Student: The target is the flagellar assembly factor FliW from Ruthenibacterium, possibly just one domain of it. Its sequence is: MKYQTRDFGEVEIEQERILQFAAPILGYEKYQSYTLLYDKEAGPGLVWLQSLEDKNVCFILIDPAVLPMEYKPMIPQEDAEILGEGELLCLPIASIPQDLKRATVNLRSPIVVNIQTRKAMQVVLPKEFPTRLPLFKEEEEC

The binder is a nanobody, numbered sequentially along its chain, and starts as: QVQLQESGGGLVQAGGSLRLSCAASGNKAALFLMGWYRQAPGKEREFVAAILKNGITGYADSVKGRFTISRDNAKNTVYLQMNSLKPEDTAVYYCASAGGRYWGQGTQVTVSS

Here is the predicted structure of the unmutated complex.
């Protein structure tokens, strides 16, 4: 089926690529159906979580391999049960303004996707995870 | 894994220009975010510039307007054009990927007065 998107124009999305959110993203509770879009030329690294219900609702997710440290948080058992059996992808939401120096990533409330069930949700992790980690460390401390 | 190889360093007079290159290979997601850091003797490494594969850039205040970061995605190569060089730009320049998770060996830039 064809859908309008914020940054990719009209895109044909197969049923198998549709994610159903078992719990909504905070502040976006009326949206449940999303898909993941990639810049074909740039490849993996950033992922667009595009609502299929409102073209203007789109989140930038970042592949953990782009982060300056290893990011493999333990997903709470209750949340993992909601998502079902299968492989889980943990994709944090990034804020990427025009000046990349100010780009941040929310490591505390990532989007978690079960590849097999095609279910997703926003998961809240322990308070030790930062909500605004800079993508590049500036020289600041000792 | 990621492999990064810098080139283009050298000795240049103040006010001059140099262009650094970084050839990259490895995990494609880790190469999405690339940049340059530098380290002068006795100082900590500091951020210089960064670029995403989709072209968004960022610069340290000390180099903004003088340095330009760019990339050739087909060659997996990142460049740093350094203009109006000052003696305080003297440092080892490191190519980095994934926000500083992976580093090259560095290339020396020396700016004489």
């Amino acid at each position: 089926m064809k859908y309008q998107t914020r940054d990719f124009g009209e895109v044909e999305i197969e049923q198998e690529r549709i994610l159903q959110f078992a719990a909504p993203i905070l502040g976006y509770e009326k949206y449940q159906s999303y898909t993941l879009l990639y810049d074909k030329e740039a490849g993996p690294g950033l992922v667009w979580l595009q609502s299929l219900e409102d073209k203007n609702v789109c989140f930038i997710l970042i592949d953990p391999a782009v982060l300056p440290m290893e990011y493999k948080p333990m997903i709470p058992q209750e949340d993992a049960e909601i998502l079902g059996e299968g492989e889980l992808l943990c994709l944090p939401i990034a804020s990427i303004p025009q000046d990349l120096k100010r780009a941040t990533v929310n490591l505390r409330s990532p989007i978690v996707v079960n590849i097999q069930t095609r279910k997703a949700m926003q998961v809240v992790l322990p308070k030790e995870f930062p909500t605004r980690l800079p993508l590049f460390k500036e020289e600041e401390e000792c | 894994q990621v492999q990064l190889q810098e080139s283009g360093g050298g000795l240049v007079q103040a006010g001059g220009s140099l262009r650094l290159s970084c050839a990259a290979s490895g995990n494609k997601a880790a190469l999405f975010l690339m940049g340059w850091y530098r380290q002068a003797p006795g100082k900590e490494r500091e951020f210089v510039a960064a670029i995403l594969k989709n072209g968004i850039t960022g610069y340290a205040d000390s180099v903004k307007g003088r340095f330009t970061i760019s990339r050739d995605n087909a060659k997996n190569t990142v460049y740093l054009q350094m203009n109006s060089l000052k003696p305080e730009d003297t440092a080892v320049y490191y190519c980095a990927s994934a926000g500083g998770r992976y580093w090259g060996q560095g290339t020396q830039v020396t700016v004489s007065s």

Which site are we considering?

Tutor: Target residues 41–46, 63–70, 96–101 and 135–139, mostly loops with some helix and strand. All structures and outcomes here come from computer prediction, not experiment. Each step mutates the template, the best binder so far.

Student: The first step is A30L in CDR1 with T57I in CDR2. The start has no reliable pose, so no contacts to cite. Is the predicted effect on affinity positive, negative or null?

Tutor: Negative. The pose remains uncertain, so contacts cannot explain it.

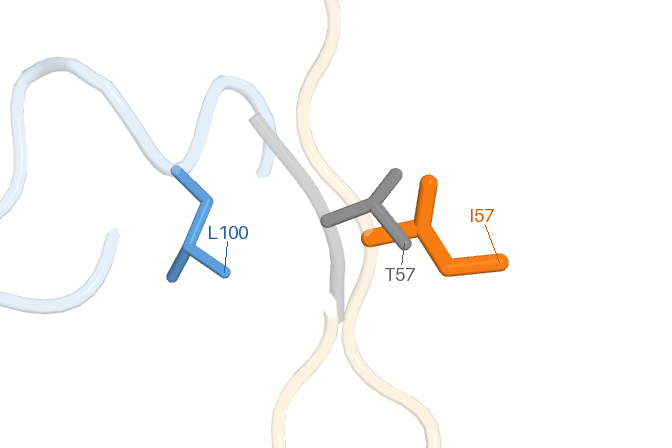
T57I near target L100, with the old side chain gray, the new one orange and target residues blue. These views use one predicted model apiece and draw its polar contacts as dashes; only those that persist from model to model count as bonds in the text.

Student: Next are L33F and G35N in CDR1, again with no known contacts. Is this a predicted gain of binding?

Tutor: No, a loss. Both add bulk, but without a trustworthy pose the cause is unclear.

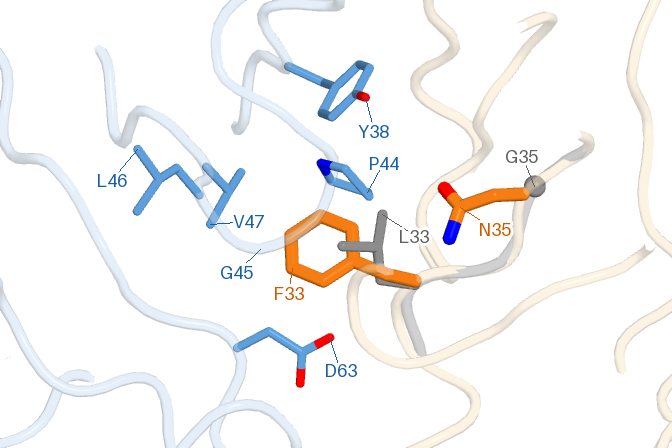
L33F and G35N near target Y38, L46 and D63, with the old binder laid onto the new pose.

Student: Do K53R and I56L, in the still unplaced CDR2, reduce predicted binding?

Tutor: No, they increase it greatly, and this becomes the template. A confident pose appears: binder R53 lies against target A42 and hydrogen-bonds to its backbone, while binder L56 packs against target Q98 and L100. Arginine's reach and leucine's shape may both help, but their shares cannot be separated.

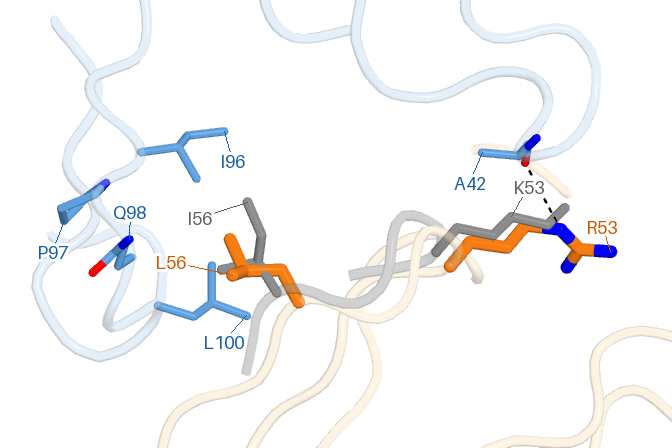
I56L and K53R beside target A42, Q98 and L100.

Student: Now K28S and F32L in CDR1. Binder K28 rests on target P44, and binder F32 on target A42, P44, G45 and L46. How does the variant fare in prediction?

Tutor: Far worse, with no dependable pose. Shortening both side chains together may leave too little covering the target's P44 loop.

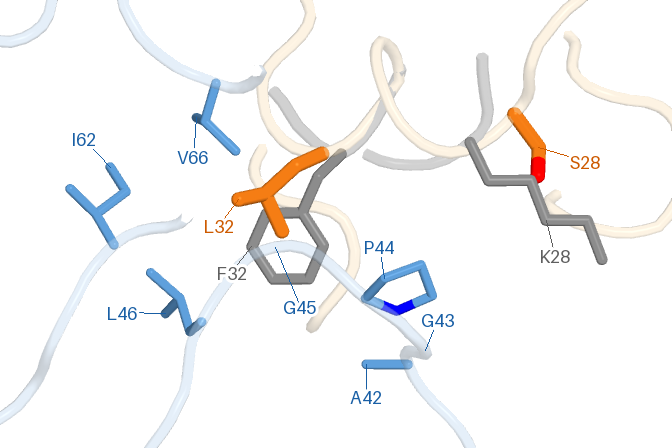
F32L and K28S near target P44, G45 and L46, with the variant laid onto the earlier pose.

Student: Take L33G and L56Y. Binder L33 contacts target V66, L135 and F136, and binder L56 contacts target Q98 and L100. What happens to predicted affinity?

Tutor: It falls, though the pose survives. Binder G33 makes no steady contact, and binder Y56 keeps only target L100. Some packing appears elsewhere, but binder R53 loses its hydrogen bond. Glycine probably leaves a hydrophobic gap, though tyrosine may contribute.

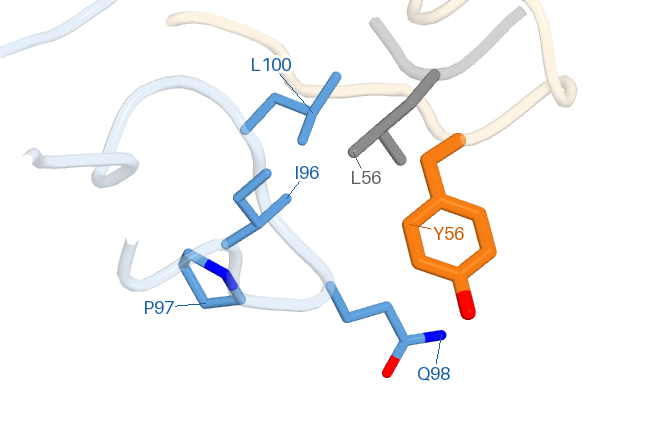
L56Y beside target I96, P97, Q98 and L100.

Student: Then L52I in CDR2 and A98Q in CDR3, where the old residues touch target L100 and V66 respectively. Which way does predicted affinity move?

Tutor: Sharply down, and the pose becomes uncertain. Glutamine may be too large and polar beside target V66, or isoleucine's branch near the backbone may fit poorly.

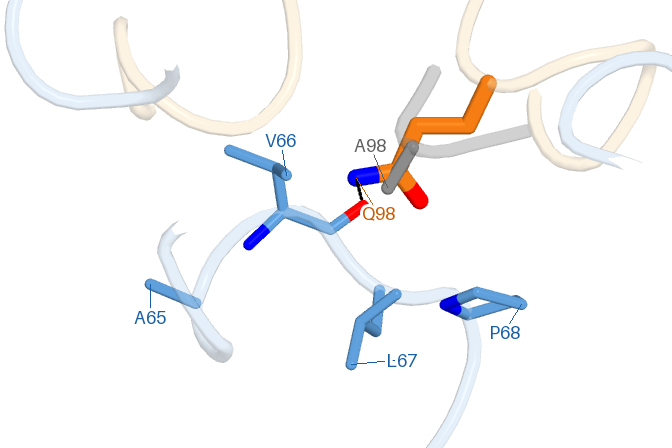
A98Q beside target A65, V66, L67 and P68.

Student: With L52A and R53D, we replace the leucine on target L100 and the arginine bonded to target A42. Does that gain binding in the model?

Tutor: No, it loses heavily, leaving no reliable pose. Alanine offers less packing surface, and aspartate cannot donate a side-chain hydrogen bond to a backbone carbonyl. Either could matter.

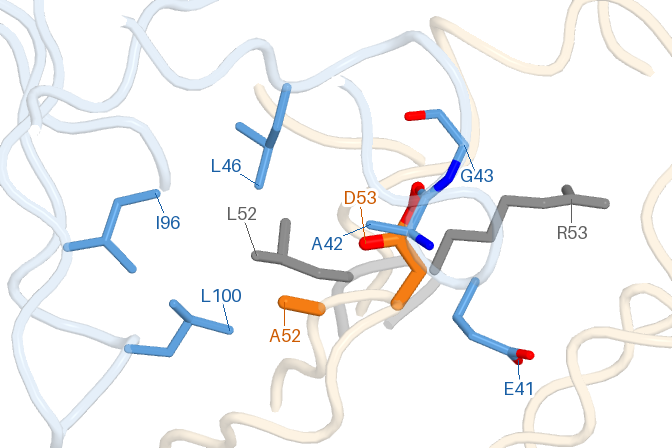
R53D and L52A near target E41, A42 and L100.

Student: L33F returns, with G100Q in CDR3. Binder L33 sits on target V66, L135 and F136, while binder G100 grazes target K137. Is predicted binding reduced?

Tutor: Yes, greatly, and the binder has no clear placement. The ring may crowd a space that suits leucine, or the loop may need glycine's flexibility.

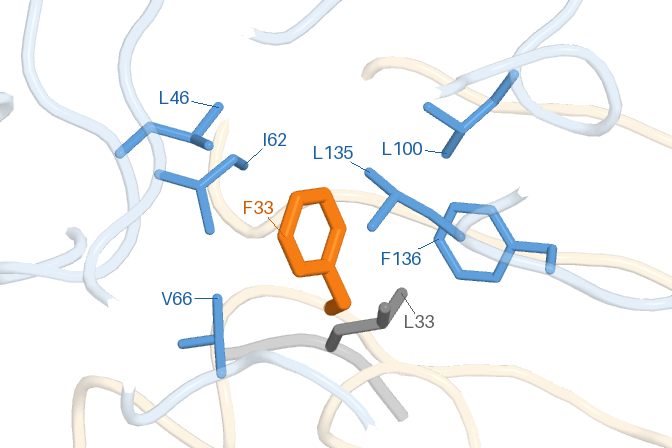
L33F among target L46, V66, L135 and F136.

Student: L33D changes that same leucine, and N54T changes a CDR2 residue just brushing target D39 and A42. How do they compare with the template in prediction?

Tutor: Far worse, without a credible pose. Burying a charge among hydrophobic side chains is the likely cost, although N54T is not tested alone.

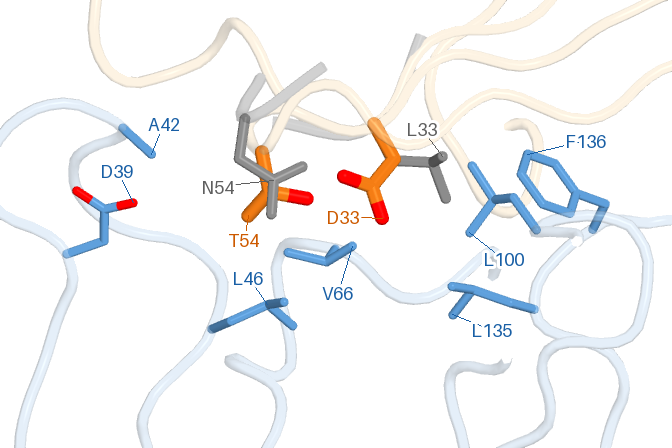
L33D and N54T near target A42, V66 and F136, with the variant laid onto the earlier pose.

Student: I51Q in CDR2 comes with G100A. The old residues only skim target L100 and K137, respectively. What does this do to expected affinity?

Tutor: It lowers it severely, and confidence in the pose is lost. Such faint contacts don't explain that. Perhaps these residues support the nanobody's own shape.

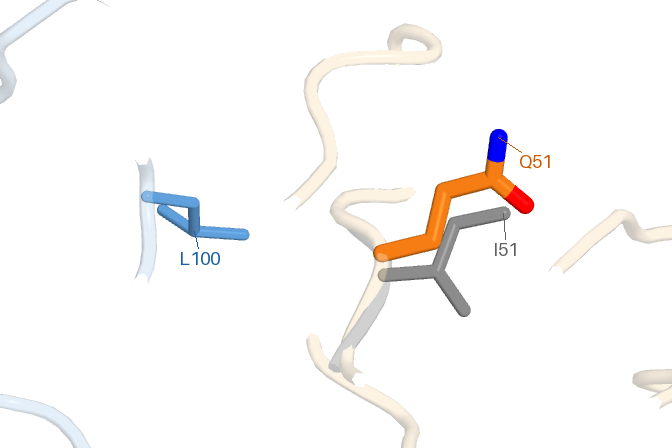
I51Q near target L100.

Student: Consider A98F and G99E in CDR3. Binder A98 touches target V66, and binder G99 shares a backbone hydrogen bond with target K137. Is the predicted effect positive, negative or null?

Tutor: Strongly negative, with no settled pose. As with A98Q, there may be no room for a larger side chain, and glutamate could also distort the backbone.

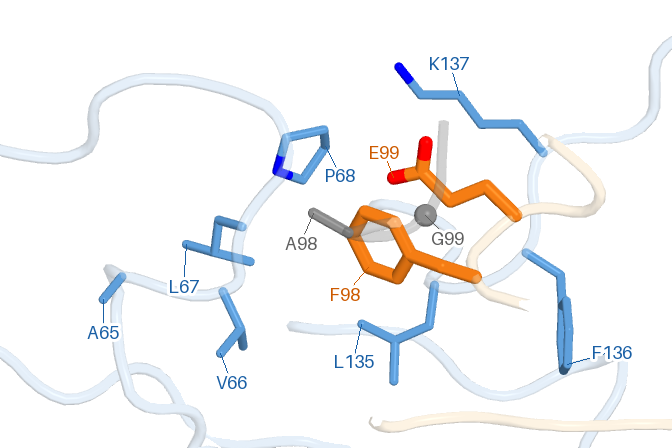
G99E and A98F near target V66, F136 and K137.

Student: Next, F32Y and T57N. Binder F32 covers target A42, P44, G45 and L46, and binder T57 bonds backbone to backbone with target L100. Is a binding gain predicted?

Tutor: No, it is about neutral, so the template stays. Tyrosine keeps the same partners, suggesting its hydroxyl is tolerated. Binder N57 only grazes target Q98 and L100, and binder Y37 loses its packing on target K137, apparently at little net cost.

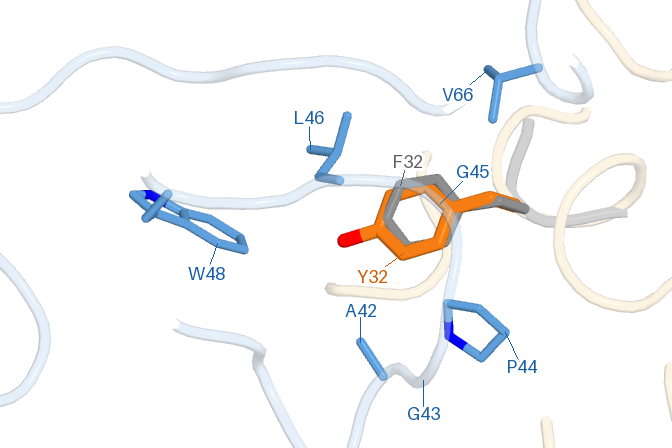
F32Y beside target A42, P44, G45 and L46.

Student: Now F32L with L52M, changing that same ring and the leucine on target L100. Do they reduce predicted binding?

Tutor: No, they increase it, and this becomes the template. Binder L32 packs against target G45, L46 and V66, and binder M52 reaches target L46 and I96. Binder A30 gains target A65, binder L33 gains target L100, and binder R53 adds a hydrogen bond to the target's P44 backbone. Binder G99 loses its backbone bond.

Flexible methionine and the smaller leucine may settle together around target L46. F32L also appears in the losing pair with K28S, so its partner evidently matters.

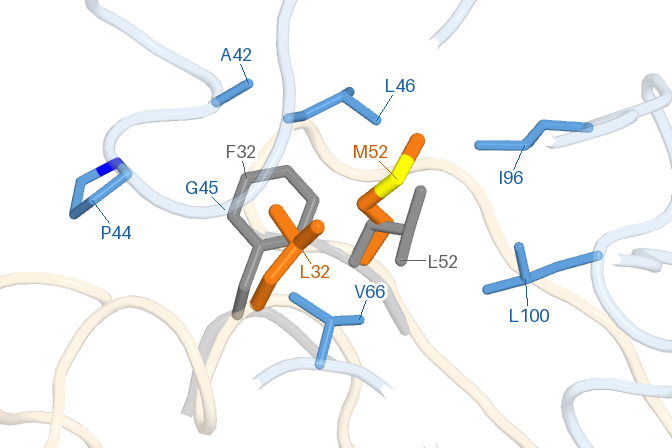
F32L and L52M around target L46, V66 and I96.

Student: What about A30P and R53I? Binder A30 touches target A65, and binder R53 bonds to the backbone of target A42 and P44. How does this fare in the model?

Tutor: Far worse, and no pose is convincing. Isoleucine cannot make those hydrogen bonds, and proline may bend CDR1 unfavorably.

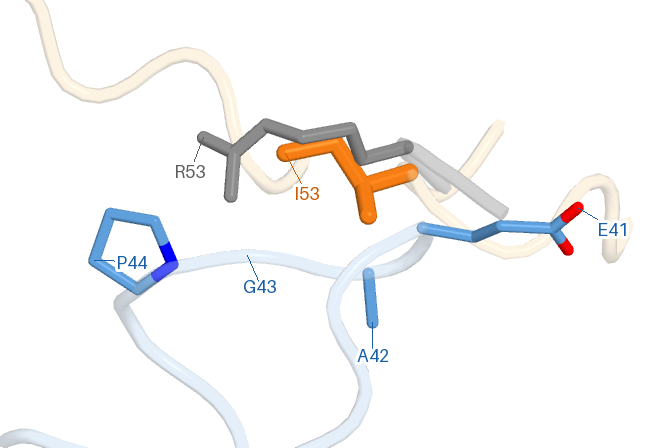
R53I near target E41 through P44, with the variant laid onto the earlier pose.

Student: N27S alters a CDR1 residue that lightly touches target A65, and R53P replaces the same arginine. What happens to predicted affinity?

Tutor: It drops steeply, with the pose again unresolved. Every pair that removes binder R53 loses heavily, which suggests its hydrogen bonds anchor CDR2.

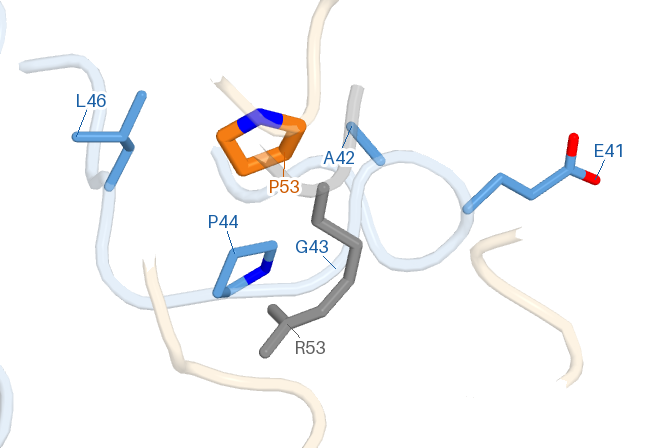
R53P near target A42, G43 and P44.

Student: Then L33I with A50F in CDR2. Binder L33 contacts target V66, L100, L135 and F136, and binder A50 contacts target L100 and F136. Which way does predicted affinity go?

Tutor: Far down. The binder adopts a different pose, with both new residues against target Y38. Phenylalanine probably overfills alanine's space, and isoleucine may not match leucine's fit.

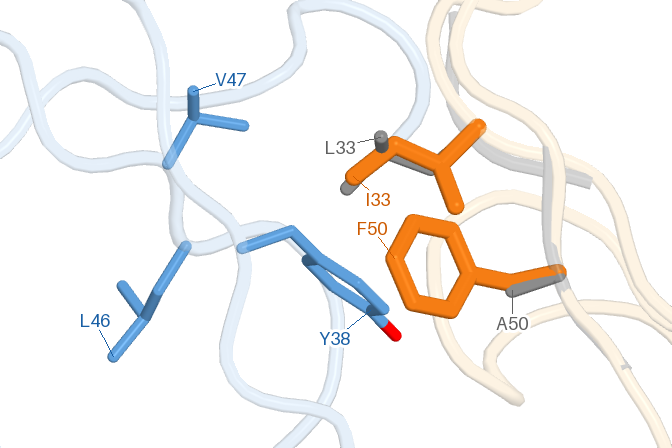
L33I and A50F near target Y38, L46 and V47, with the old binder laid onto the new pose.

Student: Which design is best overall?

Tutor: The template carrying K53R, I56L, F32L and L52M, predicted to bind far better than the start, with a confident interface: QVQLQESGGGLVQAGGSLRLSCAASGNKAALLLMGWYRQAPGKEREFVAAIMRNGLTGYADSVKGRFTISRDNAKNTVYLQMNSLKPEDTAVYYCASAGGRYWGQGTQVTVSS

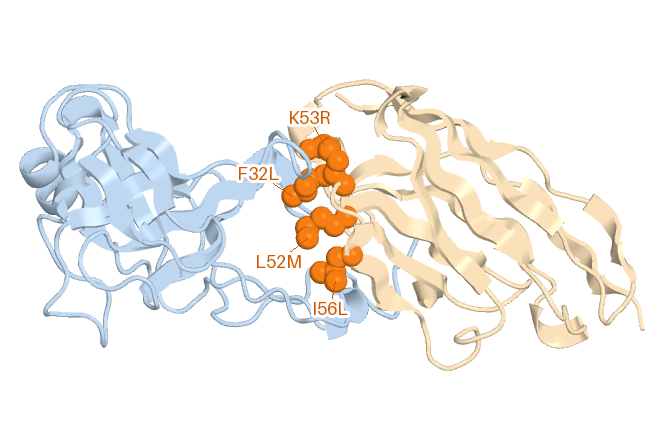
The final complex, with the target pale blue, the binder pale orange and side chains differing from the start as orange spheres.

Student: So what does this target want from a binder?

Tutor: The predictions favor a close hydrophobic fit over target L46, V66, I96, L100, L135 and F136, supplied by binder L32, L33, M52 and L56. Beside it, they favor arginine at binder 53, bonding to the target backbone at A42 and P44. Binder K28 covers target P44. Untested support comes from binder F47 on target F136, binder Y37 bonding to the target's K137 backbone, and a salt bridge from binder D61 to target K101.

They also favor keeping binder A50, A98, G99 and G100 small and retaining binder I51. They disfavor removing R53 or swapping L33 for glycine, aspartate, isoleucine or phenylalanine. Because the mutations come in pairs, each single-position preference remains an inference.